This notebook starts from a nanobody, a single-domain antibody of 113 residues, posed against a Late embryogenesis abundant protein LEA-2 subgroup domain-containing protein from Wenzhouxiangellaceae; the target sequence may be one domain of it. Both chains are numbered sequentially as shown.

Target: MCAGLVACGGGPRQVRGELPLVMLETLSLDGEGVVLQLAVRNINDTRLQINRVNVELRLDSAAAASLNSVPVDVQIPPRGRDMLHFEAMLEPRAVELLAALENNDRNSVGWQIEITFDPDRGRQRSEGSGFLHPVPGQPGRFR

Starting binder: QVQLQESGGGLVQAGGSLRLSCAASGNIKSILYMGWYRQAPGKEREFVAAIIVGGRTKYADSVKGRFTISRDNAKNTVYLQMNSLKPEDTAVYYCASNFRLYWGQGTQVTVSS

In silico complex, binder last:
């Protein structure tokens, strides 16, 4: 007998196996390159384990930085997020674009990121995009 | 385009001091970073020190406390003051700008025992 009872015909649907959302939060100049801070948001109802990543950054559609099989070794709780930090070297065009931001020759530069999670295990890839601006009062920092 | 000219290398006894200079010309407004790298015979080129827009500095662990990088914005010149020199500091020292996009031709530093 199933007249008007709870759970008759289904319950809440768990989200599993979805790729996380990725955003470039900051880009900061450092002595040997740049530091990228990436926010990674687990949109699943299960824990996300990330051991290694590939990261591809583009600025205004030009190749800007590339990281291959970098260890991260984090667990992100269900529906949680974490900040990942990467040191990278910039391509020449990216340096020119950031200099234009720093000099106020431009107000913003578009960014695109592709991140591959655990690349030895397949083609699981997230993408993100947005715009970088200079951080007022903080030379060499962009968000 | 940025052009870099190093000067100040030479022969010095261990425990001595030397100051390297790197003058920048060309599109100097685009410079976000000026730095020093070095390469000893048979070894890979390695980072030594850098000064970034805004004045922040970074040093390799092997030179911290002995080397000081500084910048004269009026002359578009970066200096590397090298104190307490050791034979293992012997290398060709290269100036680089915007991380590693533009390089000088290098200046030899030789530290004798």
């Amino acid at each position: 007998m199933c007249a008007g009872l709870v759970a008759c015909g289904g319950g809440p649907r768990q989200v599993r196996g979805e790729l996380p959302l990725v955003m470039l939060e900051t880009l900061s100049l450092d002595g040997e390159g740049v530091v990228l801070q990436l926010a990674v948001r687990n949109i699943n109802d299960t824990r996300l384990q990330i051991n290694r990543v590939n990261v591809e950054l583009r600025l205004d559609s030009a190749a800007a930085a590339s990281l291959n099989s970098v260890p991260v070794d984090v667990q992100i709780p269900p529906r949680g997020r974490d900040m990942l930090h990467f040191e990278a070297m910039l391509e020449p065009r990216a340096v020119e674009l950031l200099a234009a931001l720093e000099n106020n020759d431009r107000n913003s530069v578009g960014w695109q990121i592709e991140i591959t999670f655990d690349p030895d295990r397949g083609r699981q890839r997230s993408e993100g995009s947005g715009f970088l601006h200079p951080v007022p009062g903080q030379p060499g920092r962009f968000r | 385009q940025v052009q870099l000219q190093e000067s100040g290398g030479g022969l010095v006894q261990a425990g001595g001091s030397l100051r390297l200079s790197c003058a920048a010309s060309g599109n100097i407004k685009s410079i976000l970073y000026m730095g020093w790298y070095r390469q000893a015979p048979g070894k890979e080129r390695e980072f030594v020190a850098a000064i970034i827009v805004g004045g922040r500095t970074k040093y390799a662990d092997s030179v911290k406390g002995r080397f000081t990088i500084s910048r004269d914005n009026a002359k578009n010149t970066v200096y590397l003051q090298m104190n307490s020199l050791k034979p293992e500091d012997t290398a060709v020292y290269y100036c680089a700008s915007n991380f590693r996009l533009y390089w000088g031709q290098g200046t030899q530093v030789t530290v004798s025992s």

The starting binder, the first baseline, sits with all three of its variable loops (CDRs) on the target. From CDR1, K29 forms a backbone H-bond to the target's N103 and a salt bridge with its D105, while L32 packs among the target's L29, L98, A99 and E102. From CDR2, K58 pairs with the target's D30, and V53 rests on its E102 and P139. From CDR3, N98 and L101 meet the target's V95, L101 also covers its P92, and F99 lies over its L29, E32 and G33.

Every structure and every outcome here is computed; nothing has been tested at the bench.

### Design 1: K29→Y + N98→G + L101→K

Introducing K29→Y + N98→G + L101→K into the binder is predicted to lower its affinity for the target by a large margin. The baseline stays. K29 gives up its charge opposite the target's D105, and the model cannot place the new side chains with confidence. L101→K probably hurts by setting a charge against the target's nonpolar P92 and V95, though the three swaps are not separated.

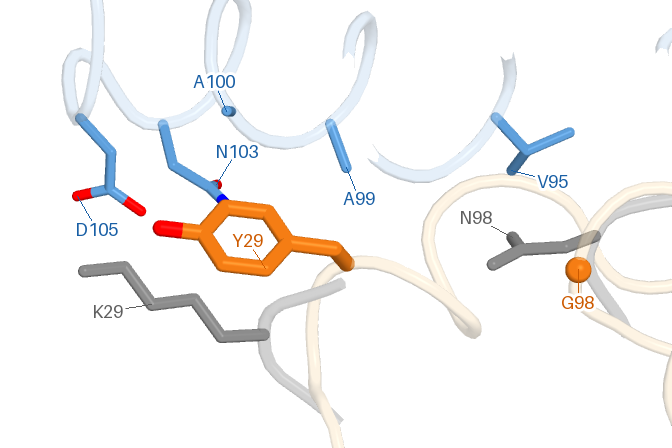
K29→Y and N98→G laid onto the earlier design's pose, old side chains gray, new ones orange, and the target's V95, A99, A100, N103 and D105 blue. Each close-up shows one of several predicted models, with close polar atoms joined by dashes; the text goes by what most predictions agree on, which may be fewer bonds.

### Design 2: N98→G + L101→V

As for N98→G + L101→V, the binder ends up binding worse, by prediction, and the baseline stays. G98 hardly reaches the target's V95, which N98 had packed against. V101 keeps the target's P92 but loses V95. Both new side chains are smaller, which likely thins the contact with V95; which swap costs more is unknown.

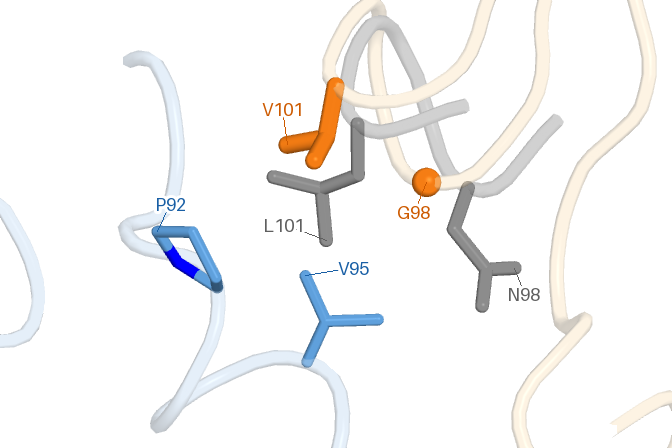
N98→G and L101→V beside the target's P92 and V95.

### Design 3: V53→L + F99→L + L101→V

It is the V53→L + F99→L + L101→V variant whose binding to the target is assessed here, and that binding is predicted to be far weaker than the baseline's, which stays. The baseline's V53 touches the target's E102 and P139, and its F99 the target's L29, E32 and G33. The variant has no reliable pose, so its new contacts are unknown. Losing the aromatic ring at 99 may contribute.

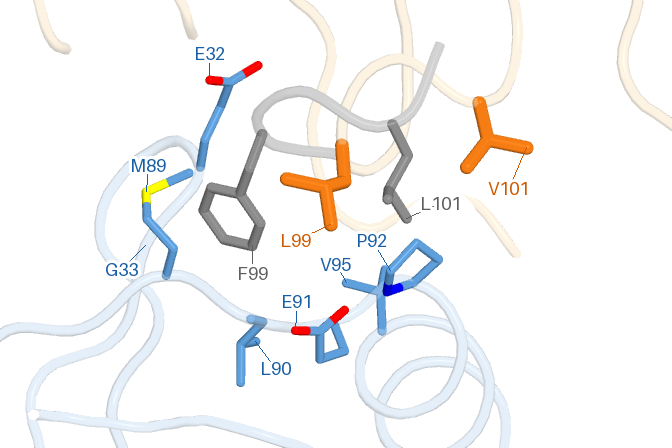
F99→L and L101→V near the target's E32, G33, M89, L90, E91, P92 and V95.

### Design 4: K29→Y + S30→V + F99→H

Introducing K29→Y + S30→V + F99→H into the binder is predicted to lower its affinity for the target greatly, so the baseline stays. S30 makes only slight contact with the target's A99 and N103, so less is at stake there than at K29 or F99. Histidine is smaller and more polar than phenylalanine, a plausible handicap over the target's L29, but the uncertain pose leaves the blame shared.

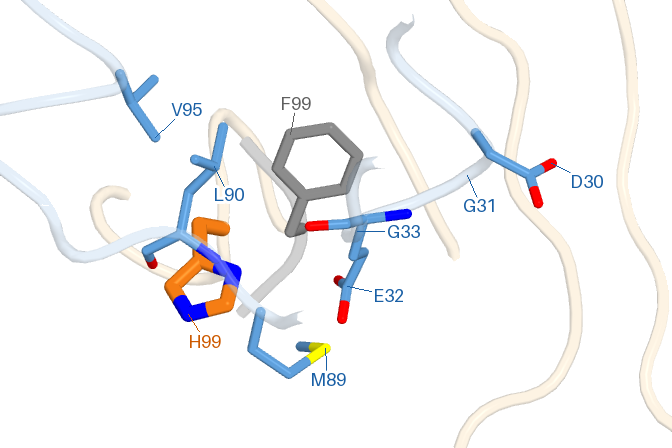
F99→H near the target's D30, G31, E32, G33, M89, L90 and V95.

### Design 5: K29→R + V53→L + L101→G

As for K29→R + V53→L + L101→G, the binder ends up binding much worse, by prediction. The baseline stays. K29→R preserves the positive charge facing the target's D105, and V53→L stays nonpolar. L101→G strips away the side chain that covers the target's P92 and V95, which is the likeliest weakness, though the model settles on no dependable pose that could confirm it.

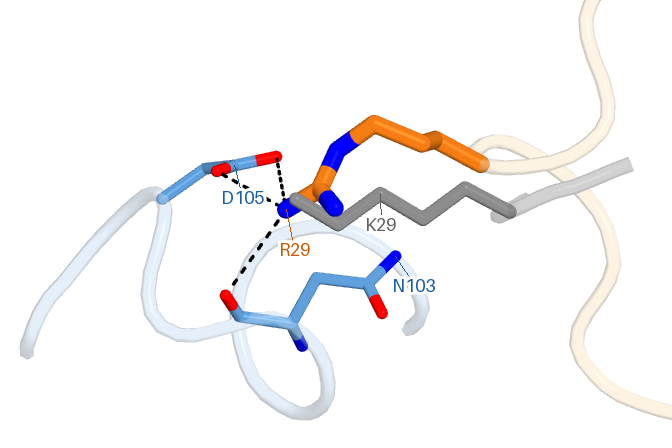
K29→R beside the target's N103 and D105.

### Design 6: L32→F + I52→T

It is the L32→F + I52→T variant whose binding to the target is assessed here, and that binding is predicted to be far weaker than the baseline's, which stays. L32 sits among the target's L29, L98, A99 and E102; I52 packs on its L29, D30 and G31. The larger phenylalanine may not fit where leucine did. With the pose unresolved, I52→T cannot be cleared or blamed.

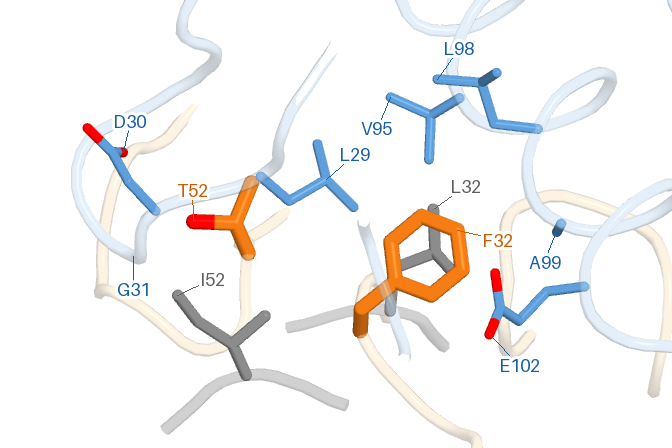
L32→F and I52→T near the target's L29, D30, G31, V95, L98, A99 and E102.

### Design 7: A50→H + L101→M

Introducing A50→H + L101→M into the binder is predicted to lower its affinity for the target, and the baseline stays. H50 keeps A50's contact with the target's G31 and adds D30, while I52 loses its own contact with D30. M101 still packs on the target's P92 and V95. These contacts do not explain the drop.

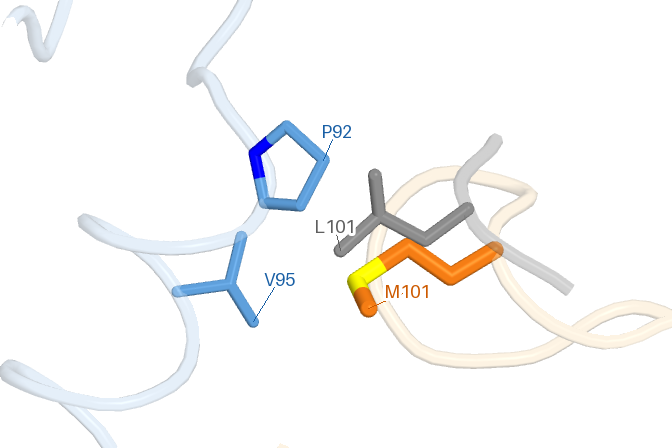
L101→M beside the target's P92 and V95.

### Design 8: S30→D + I52→T

As for S30→D + I52→T, the binder ends up binding better, by prediction, and becomes the new baseline. D30 on the binder packs on the target's A99 and H-bonds to its N103. T52 keeps only the target's L29. Elsewhere, Y37 gains an H-bond to the target's E32 and R56 packs on its D30, while K29's backbone H-bond and Y33's H-bond to the backbone of the target's G31 disappear. It is a trade, and the contacts do not show which swap helps.

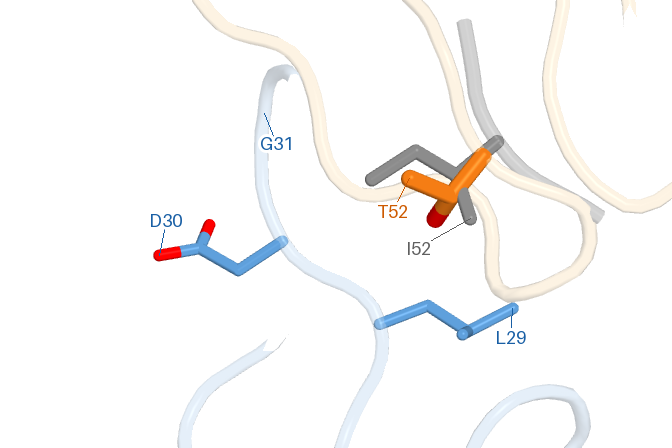
I52→T near the target's L29, D30 and G31.

### Design 9: K29→R + D30→S + Y33→I

It is the K29→R + D30→S + Y33→I variant whose binding to the target is assessed here, and that binding is predicted to be stronger than the baseline's. It becomes the new baseline, with T52 retained. R29 makes a backbone H-bond to the target's N103; S30 is back to slight contact, and I33 still packs on the target's G31. F47, A50 and F99 now also reach G31, which may offset the loss of Y37's contacts with the target's E32 and R56's with its D30.

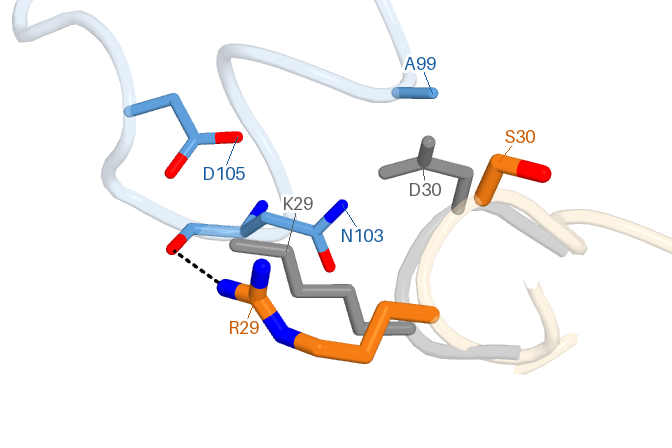
K29→R and D30→S near the target's A99, N103 and D105.

### Design 10: L32→A + F99→I

Introducing L32→A + F99→I into the binder is predicted to lower its affinity for the target drastically, and the baseline stays. L32 holds the target's L29, L98, A99 and E102, and F99 now spans its G31, E32, G33 and V95. Both replacements are smaller, so lost packing is a reasonable inference, but the pose is too uncertain to divide the cost.

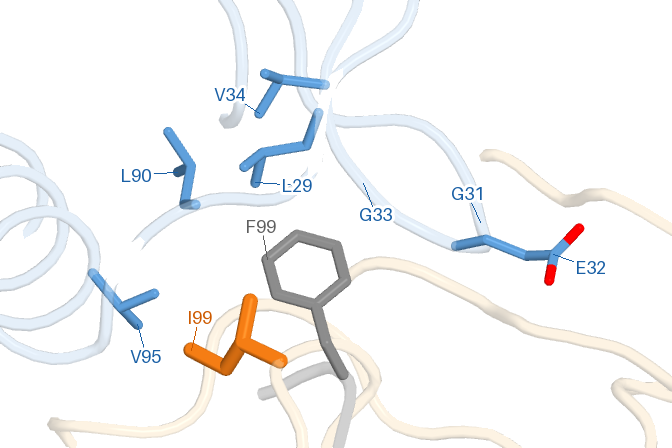
F99→I laid onto the earlier design's pose, near the target's L29, G31, E32, G33, V34, L90 and V95.

### Design 11: V53→L + N98→W + F99→N

As for V53→L + N98→W + F99→N, the binder ends up binding far worse, by prediction, and the baseline stays. Tryptophan brings much more bulk to the position facing the target's V95. At 99, a small polar side chain replaces an aromatic one, probably a poor exchange beside the target's V95. No trustworthy pose emerges, and the swaps remain entangled.

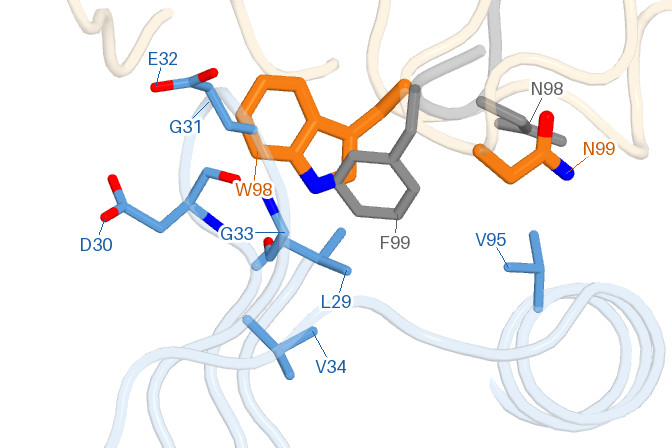
N98→W and F99→N laid onto the earlier design's pose, near the target's L29, D30, G31, E32, G33, V34 and V95.

### Design 12: R29→T + K58→H

It is the R29→T + K58→H variant whose binding to the target is assessed here, and that binding is predicted to be far weaker than the baseline's, which stays. T29 loses the backbone H-bond to the target's N103. H58 still packs on the target's G31 but drops the salt bridge with its D30, likely because histidine is mostly uncharged at neutral pH. F99 gains the target's L29, evidently not enough to compensate.

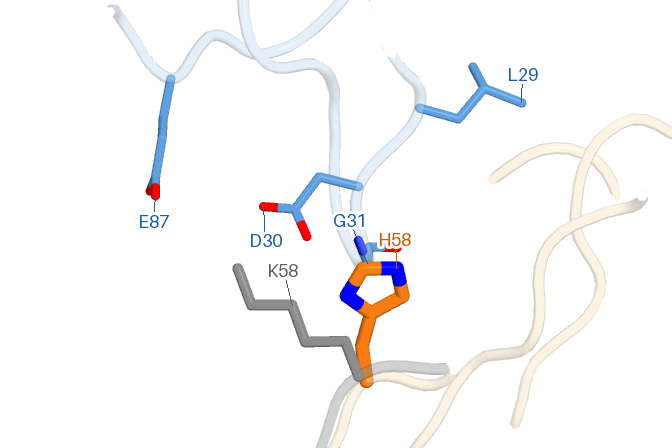
K58→H near the target's L29, D30, G31 and E87.

### Design 13: I33→S + K58→R

Introducing I33→S + K58→R into the binder is predicted to raise its affinity for the target, giving a new baseline. S33 scarcely meets the target's G31, where I33 had packed. R58 keeps both the salt bridge with the target's D30 and the contact with G31, as its positive charge would suggest. Y37 regains its H-bond to the target's E32, and R56 again packs on D30, while F47 leaves G31. The gain cannot be assigned to either swap.

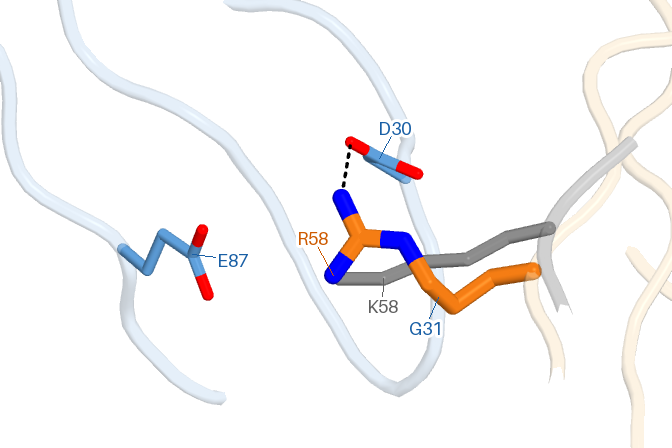
K58→R near the target's D30, G31 and E87.

### Design 14: S30→F + G54→D

As for S30→F + G54→D, the binder ends up binding much worse, by prediction, and the baseline stays. Both original residues make only slight contact, S30 with the target's A99 and G54 with its P139, so lost contacts do not explain the result. The added bulk at 30 may be hard to accommodate, but the model offers no firm pose to check.

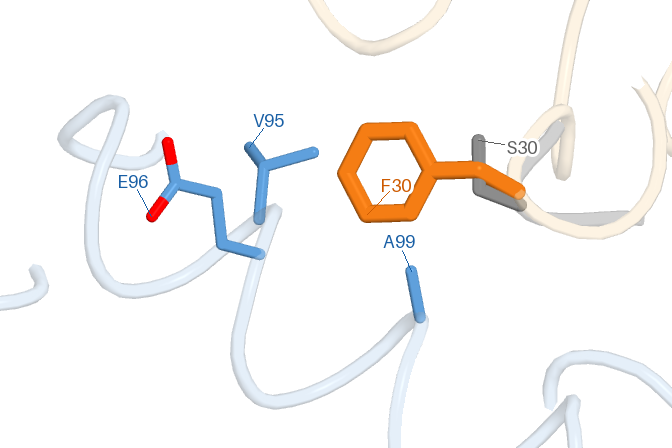
S30→F laid onto the earlier design's pose, near the target's V95, E96 and A99.

### Design 15: R29→A + R100→F + L101→E

It is the R29→A + R100→F + L101→E variant whose binding to the target is assessed here, and that binding is predicted to be far weaker than the baseline's, which stays. R29 had only slight contact with the target's N103. R100 holds a salt bridge with the target's E32, which an uncharged phenylalanine cannot make; that loss probably matters. L101→E also puts a charge against the target's P92 and V95, and the individual costs stay unresolved.

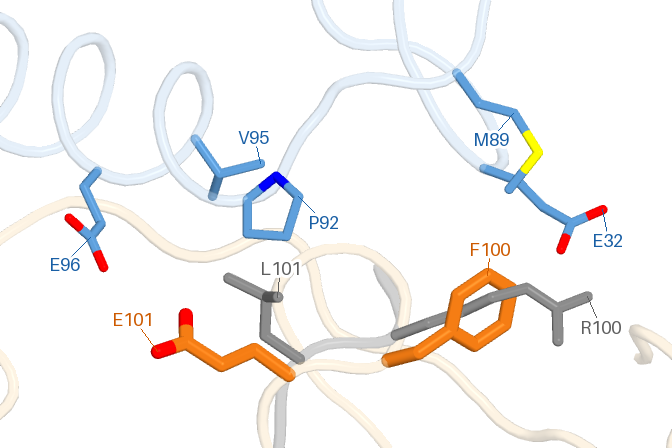
R100→F and L101→E laid onto the earlier design's pose, near the target's E32, M89, P92, V95 and E96.

### The best design

The best design is the variant from design 13. It differs from the starting binder by K29→R + Y33→S + I52→T + K58→R, and its predicted binding is far stronger.

Final binder: QVQLQESGGGLVQAGGSLRLSCAASGNIRSILSMGWYRQAPGKEREFVAAITVGGRTRYADSVKGRFTISRDNAKNTVYLQMNSLKPEDTAVYYCASNFRLYWGQGTQVTVSS

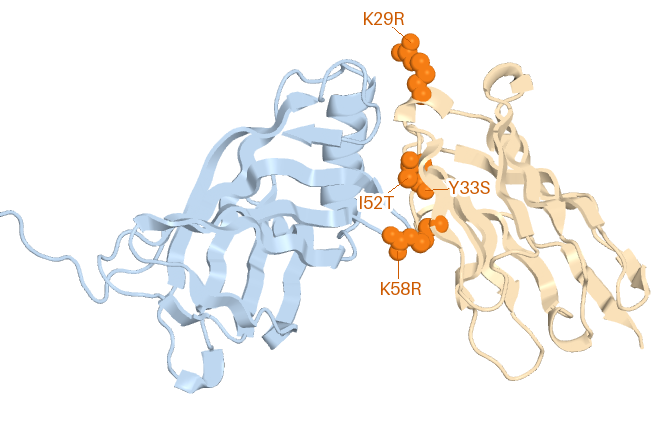
The whole final complex, target pale blue and binder pale orange, with the side chains that differ from the start as orange spheres.

### What this target wants from a binder

The predictions favor positive charge facing the target's acidic D30 and E32. In the best design, R56 and R58 pair with D30 and R100 with E32, while Y37 adds an H-bond to E32. At 58, lysine and arginine both keep the salt bridge; histidine loses it in a design that fares far worse.

They also favor nonpolar side chains at 32, 53, 99 and 101: L32 among the target's L29, L98 and A99, V53 on its P139, F99 reaching its L29 and V95, and L101 on its P92 and V95. Every replacement tried at these four positions belongs to a weaker design, even mild ones such as V53→L and L101→M. Since each came with other swaps, this is a reason for caution, not proof.

Positions 29, 30, 33 and 52 look more adjustable. Arginine at 29, serine at 33 and threonine at 52 all sit in the best design, and 30 works as serine or aspartate. The things to avoid, as far as these predictions go, are charge at 101, loss of the aromatic ring at 99, and loss of positive charge at 58 or 100.